Edits to a minibinder against nucleotide-binding protein DVU_1981

The target was nucleotide-binding protein DVU_1981 from Nitratidesulfovibrio vulgaris.

Target sequence: MPSFDVVNKIELQELDNAVNNVKKEIETRYDFRNTTTEIDLHKGDLRITVVAADEMKMRALEEMLHAHCVRRKIDPRCLEFKEIEATSRGAVKREVQVKEGIAKDVAQKIVKAIKDSKLKVQGAIQDQQVRVTGKKIDDLQDVIALLREGDFGIPLQFVNMKN

Starting binder sequence: MKELEKEFFKALMSELFKIKKEIAEKLPEKDRERFRLFFADVPYPFLNALMDRFAKFLKELEKEQ

Structure prediction before any mutation:
Amino acid sequence: MPSFDVVNKIELQELDNAVNNVKKEIETRYDFRNTTTEIDLHKGDLRITVVAADEMKMRALEEMLHAHCVRRKIDPRCLEFKEIEATSRGAVKREVQVKEGIAKDVAQKIVKAIKDSKLKVQGAIQDQQVRVTGKKIDDLQDVIALLREGDFGIPLQFVNMKN
Amino acid sequence: MKELEKEFFKALMSELFKIKKEIAEKLPEKDRERFRLFFADVPYPFLNALMDRFAKFLKELEKEQ
């Protein structure tokens, strides 16, 4: 039966570019001169590790990351900052989980929009995505057009089209 | 003199963040994100240049002492 998936994937190259822009900024900023600072993207885990000399500098790094993400059209709400941890050397460390996927409440709105369209298709929530199935590929393409015109508060991609 | 240099920068940053907050509260909510983005990087090259000039000034004072 024809189907496709509605997903929300982070553009990893753009995220990497944002992190690299933060790295470039800290090289020139007066308040970061002669201090140990680390910001590393672990693409496999969608995780950013930040090490700063103190909490004030950590907050500054967070603002830099926010700004560079926004400029690259990455929604900063995808960044979940974990608790600040002291290091054995007196610095502070923070892990940032990069969140992908479609939250349950947003997925329910997508399914409702599909149902309200009266198209001959079914939407099913599967983990952090929505699978759309139907008998006709034309109906699936109509759903894609509908969802592209909708506003669900997150970017959507349409993948895994099967006959 | 290094301590005075650091104290100067710390005082500048403290006042700058106060001004950032005051201006943001006076802006319509729709404009606040654009202001946050402006503030995130536009002032810092100027602050860096100011601090380099202040450090040079302090070294000149030390020579005259």

All structures and outcomes described here were computed, and none was measured in the laboratory.

Trial 1. Making F9->M in the starting binder, the first template, raised predicted binding to the target. In the binder's first helix, F9 had rested against target Y30 and D31, and methionine kept the same partners. The new contacts lay farther along that helix, where binder F17 met target R59 and A60, and binder K20 formed a salt bridge with target E63. Exchanging a rigid ring for a flexible chain may have let the helix settle more closely. This variant became the template.

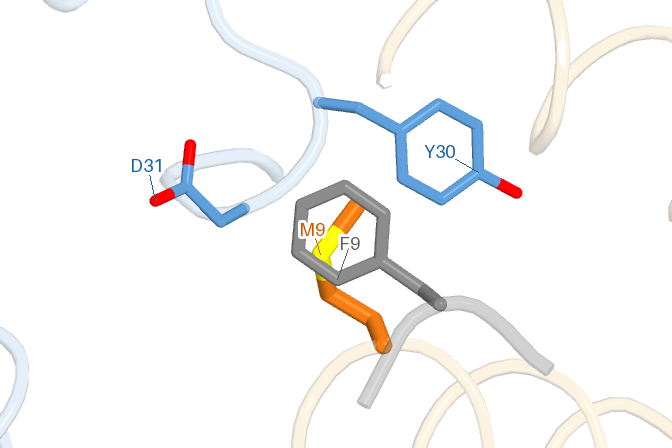
Binder edit F9->M beside target Y30 and D31, with the old side chain in gray, the new one in orange and target residues in blue. Throughout, dashed lines are the polar contacts of just the one model drawn; some don't hold up in repeat predictions, and the text doesn't count them.

Trial 2. In the K10->H variant, the modelled interaction with the target was strengthened. Lysine at this position in the first helix had only grazed target M56, whereas histidine packed against it. A compact, largely neutral ring plausibly offered methionine a better surface than a mobile, charged chain did. H10 joined M9 in the template.

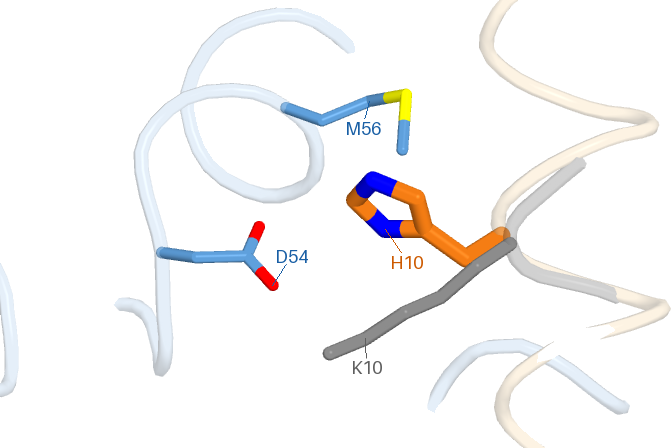
Binder edit K10->H, shown with target D54 and M56.

Trial 3. When M9->S, H10->K and A40->L were introduced together into the template, predicted binding was greatly weakened. Binder M9 had lain against target Y30 and D31, and binder H10 against target M56, while A40, in the binder's second helix, had made glancing contact with target E25, E63 and A67. The variant could not be placed reliably on the target, so its new contacts were unknown and the loss could not be assigned to any one edit. The template was retained.

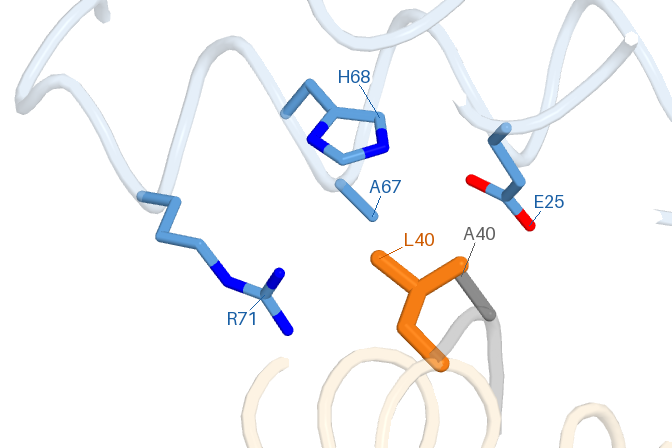
Binder edit A40->L with target E25, A67, H68 and R71, the previous binder superimposed on the new pose.

Trial 4. With A40->H alone, computed binding to the target went down. Histidine reached farther from the second helix than alanine had, hydrogen-bonding to target E25 and packing against target M64 and A67. However, the neighbouring binder residue D41 lost its salt bridge to target R71. The local gain may not have repaid the loss of that charge pair, and the edit was set aside.

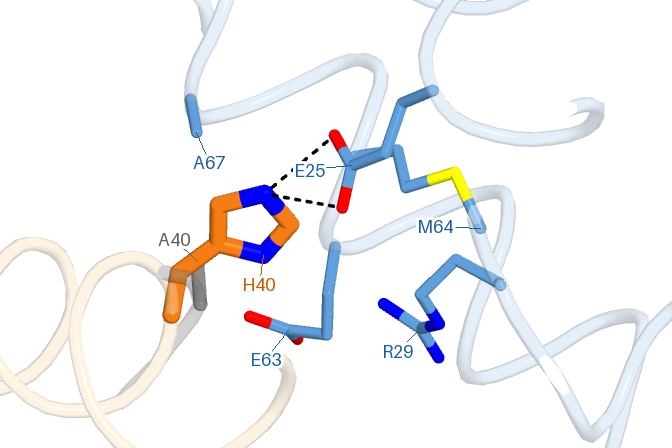
Binder edit A40->H among target E25, R29, E63, M64 and A67.

Trial 5. In the M9->Q variant, the predicted interaction was slightly weakened. Glutamine, similar to methionine in length, still lay against target Y30 and D31 and added a hydrogen bond to the Y30 backbone. Binder E5 and D52 also gained packing with target Y30, as did binder R36 with target E63. These gains did not explain the small decline, although the cost of removing water from a polar amide may have contributed. The template kept M9.

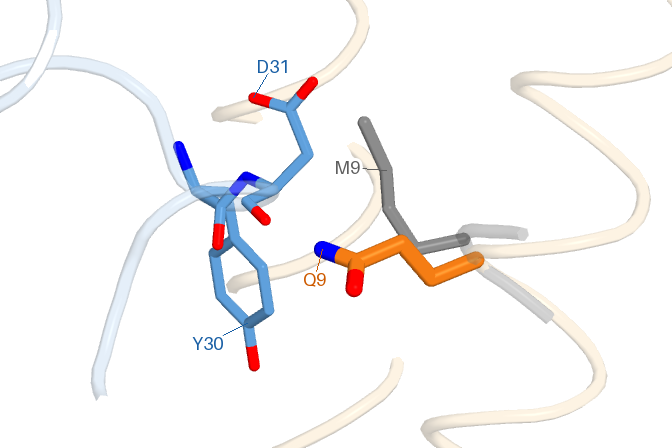
Binder edit M9->Q next to target Y30 and D31.

Trial 6. When N48->Y was introduced into the template, modelled binding fell sharply. From the second helix, N48 had hydrogen-bonded to the backbone of target T28 and Y30 and nestled against target R29 and Y30. No dependable pose emerged for the tyrosine variant. A short polar side chain suits a close approach to exposed backbone, and the much larger ring probably could neither fit nor reproduce those bonds. The edit was dropped.

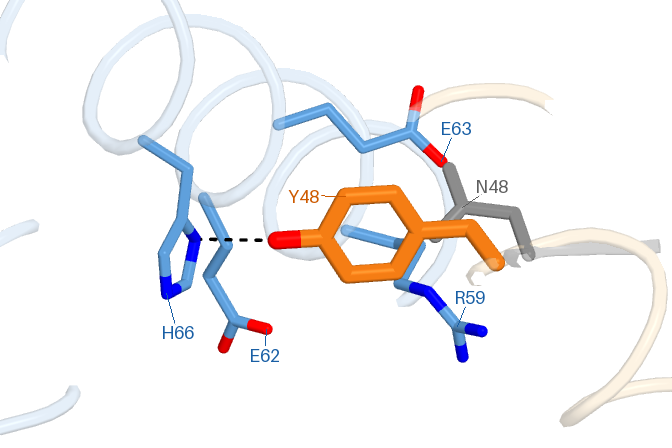
Binder edit N48->Y with target R59, E62, E63 and H66, the previous binder overlaid on the new pose.

Trial 7. With M1->N, predicted binding stayed about where it was. This residue sat in a loop at the binder's amino terminus, and neither methionine nor asparagine made lasting contact with the target, which was consistent with the lack of effect. The template was unchanged.

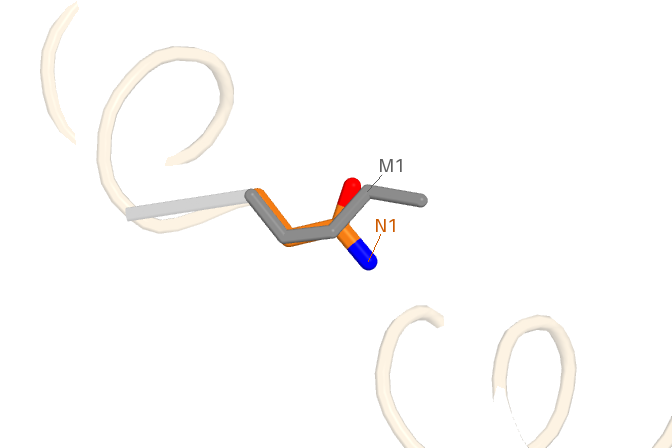
Binder edit M1->N, with no target residue near enough to be drawn.

Trial 8. In the D52->E variant, the computed interaction was essentially preserved. Aspartate in the second helix had formed a salt bridge with target R33, and the longer glutamate kept it while also reaching target Y30. Meanwhile, binder M9 lost its packing with target Y30, and binder E33 its packing with target H66. With the charge conserved, the gains and losses appeared to cancel. D52 remained in the template.

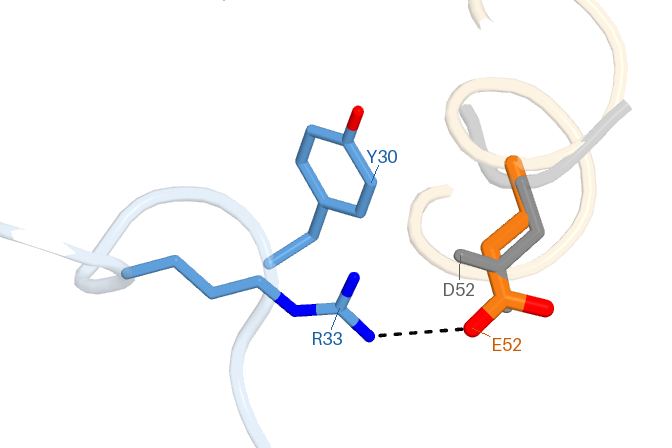
Binder edit D52->E beside target Y30 and R33.

Trial 9. When M9->S was introduced on its own, predicted binding was weakened. Serine still touched target Y30 but no longer reached target D31, and binder E33 lost its packing against target H66. Because glutamine had cost less, the result suggested that side-chain length mattered here in addition to polarity. The decline was smaller than in trial 3, implying that this edit alone had not accounted for that result. M9 was again retained.

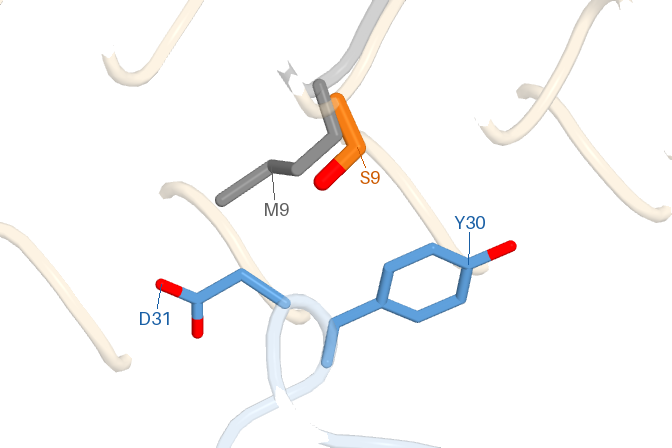
Binder edit M9->S, shown with target Y30 and D31.

Trial 10. Making A40->H, Y44->L and N48->D together in the second helix raised predicted binding. Binder H40 again went beyond alanine's light touch, hydrogen-bonding to target E25 and packing against target E25, M64 and A67. Where binder Y44 had leaned on target R29, L44 lay against target E63. Binder D48 stayed against target R29 and Y30, but its hydrogen bonds went to the backbone of target Y30 and D31 instead of T28 and Y30. Elsewhere, binder F17, R36 and F39 gained packing with target E63, while binder H10 and F17 eased away from target M56, and F17 also from target A60.

Since A40->H alone had been unfavorable, its effect appeared to depend on its neighbours. The smaller leucine may have made room for histidine, or aspartate, a good acceptor for backbone NH groups, may have reseated the helix. No single edit could be credited, and all three entered the template.

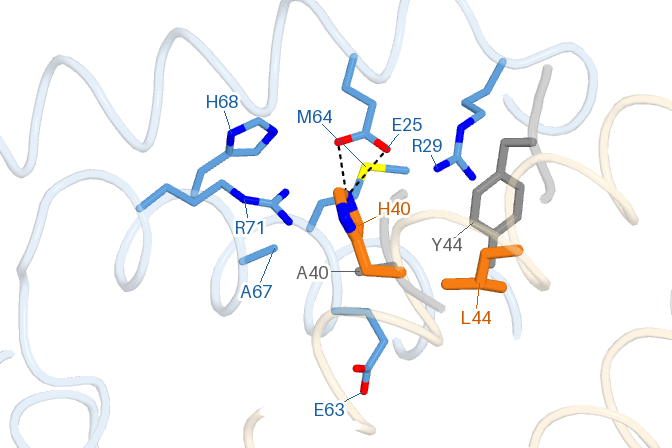
Binder edits A40->H and Y44->L among target E25, R29, E63, M64, A67, H68 and R71.

Trial 11. In the S14->W variant, the modelled interaction was severely weakened. Serine in the first helix had just brushed target M56, and with tryptophan the binder's position on the target became uncertain. There may have been too little room for an indole ring, since light contact by a small residue need not signal a cavity. The template kept S14.

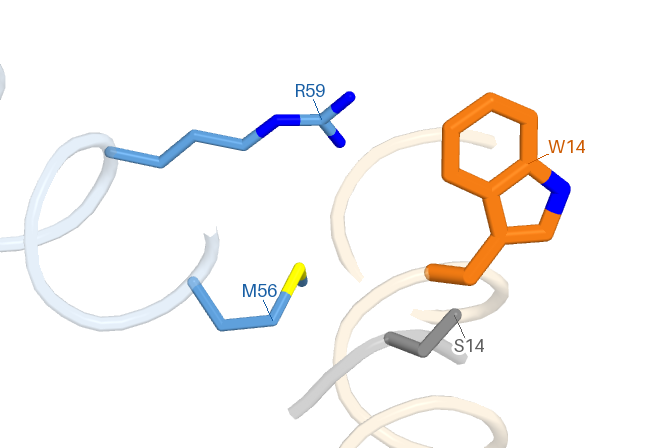
Binder edit S14->W near target M56 and R59.

Trial 12. When K2->E, H40->Y and D48->E were introduced into the template, predicted binding was greatly reduced. Binder K2, in the first helix, had had no stable partner on the target. By contrast, binder H40 had engaged target E25, M64 and A67, and binder D48 had bonded to the backbone of target Y30 and D31. The variant gave no trustworthy pose. Enlarging the two interface residues seemed the likelier cause, but the edits were not separated, and none was carried forward.

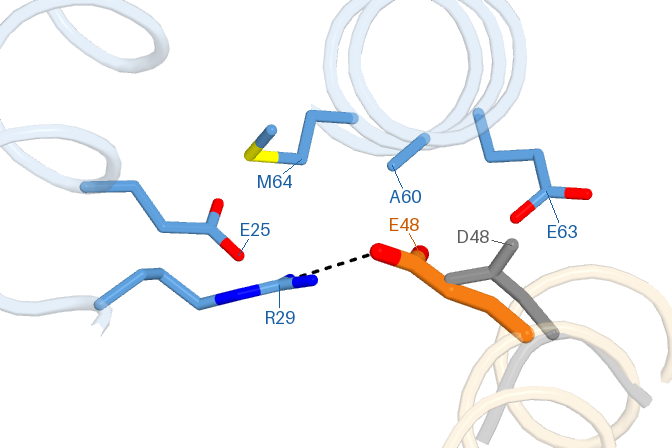
Binder edit D48->E with target E25, R29, A60, E63 and M64, the previous binder superimposed on the new pose.

Trial 13. With M9->Y, computed binding held roughly level. Tyrosine gave up methionine's packing with target Y30, but hydrogen-bonded to target D31 and lay against target D31 and K57. Binder D48 gained a salt bridge with target R29 while also approaching the like charge of target D31, and binder P45 lost contact with target R29. These changes seemed to offset one another, so an aromatic ring was tolerable at position 9, at least with a hydroxyl and in this template. M9 stayed.

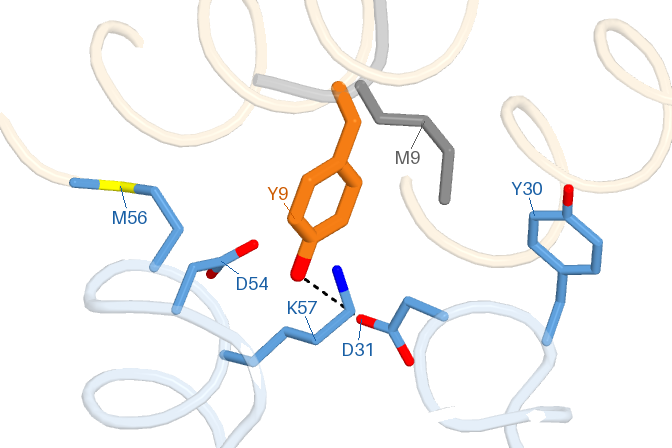
Binder edit M9->Y among target Y30, D31, D54, M56 and K57.

Trial 14. In the H10->K variant, the predicted interaction was much weaker. In this template, binder H10 had only skimmed target M56, yet restoring lysine left the binder without a well-defined pose. The contacts did not explain so large a loss. Because the starting binder had docked with K10, the cost of lysine probably depended on the surrounding sequence. The edit was not adopted.

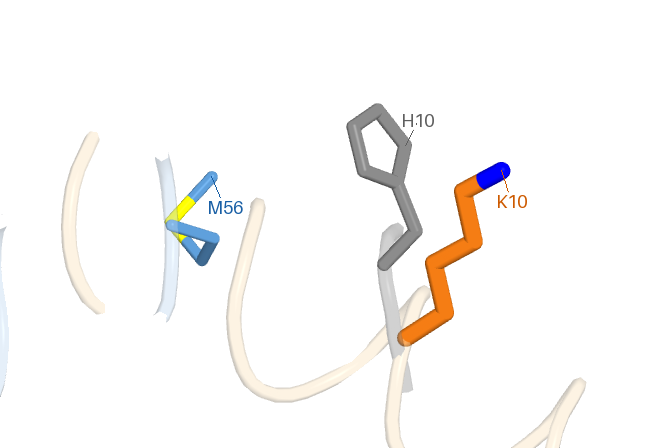
Binder edit H10->K beside target M56.

The best design overall was the template from trial 10, which carried F9->M, K10->H, A40->H, Y44->L and N48->D. Its predicted binding was far better than that of the starting binder, although its interface was modelled with only moderate confidence.

Final binder sequence: MKELEKEFMHALMSELFKIKKEIAEKLPEKDRERFRLFFHDVPLPFLDALMDRFAKFLKELEKEQ

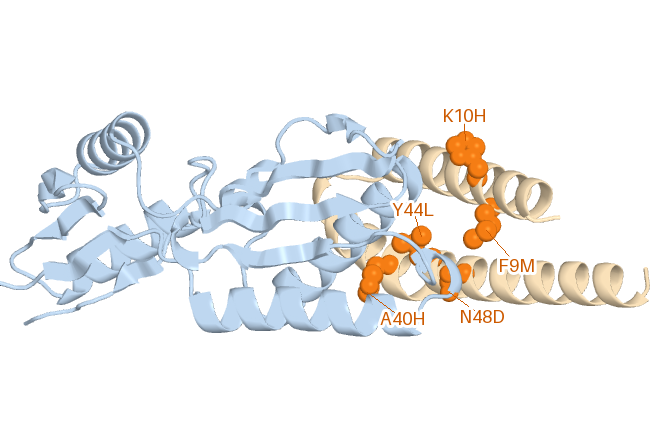
The whole final complex, with the target in pale blue, the binder in pale orange and side chains that differ from the start as orange spheres.

Taken together, the predictions favored a binder that engaged target Y30 and its neighbours from both helices. Binder position 9 was best served by a side chain with reach, with methionine preferred to phenylalanine, serine and, narrowly, glutamine, and later matched by tyrosine. Binder position 48 suited a short polar residue, asparagine or aspartate, able to bond to the target backbone. Histidine was favored over lysine at binder position 10, near target M56. Histidine at binder position 40, facing target E25, was favored only in the company of L44 and D48.

Unedited positions completed the modelled interface, though their individual importance was not probed. Binder K20 and R36 paired with target E63, binder D41 with target R71, and binder E33 with target H66, while binder M13, F17, L37 and M51 supplied nonpolar packing. The predictions argued against a very short side chain at binder position 9, lysine at 10, and bulky aromatic rings at 14 or 48.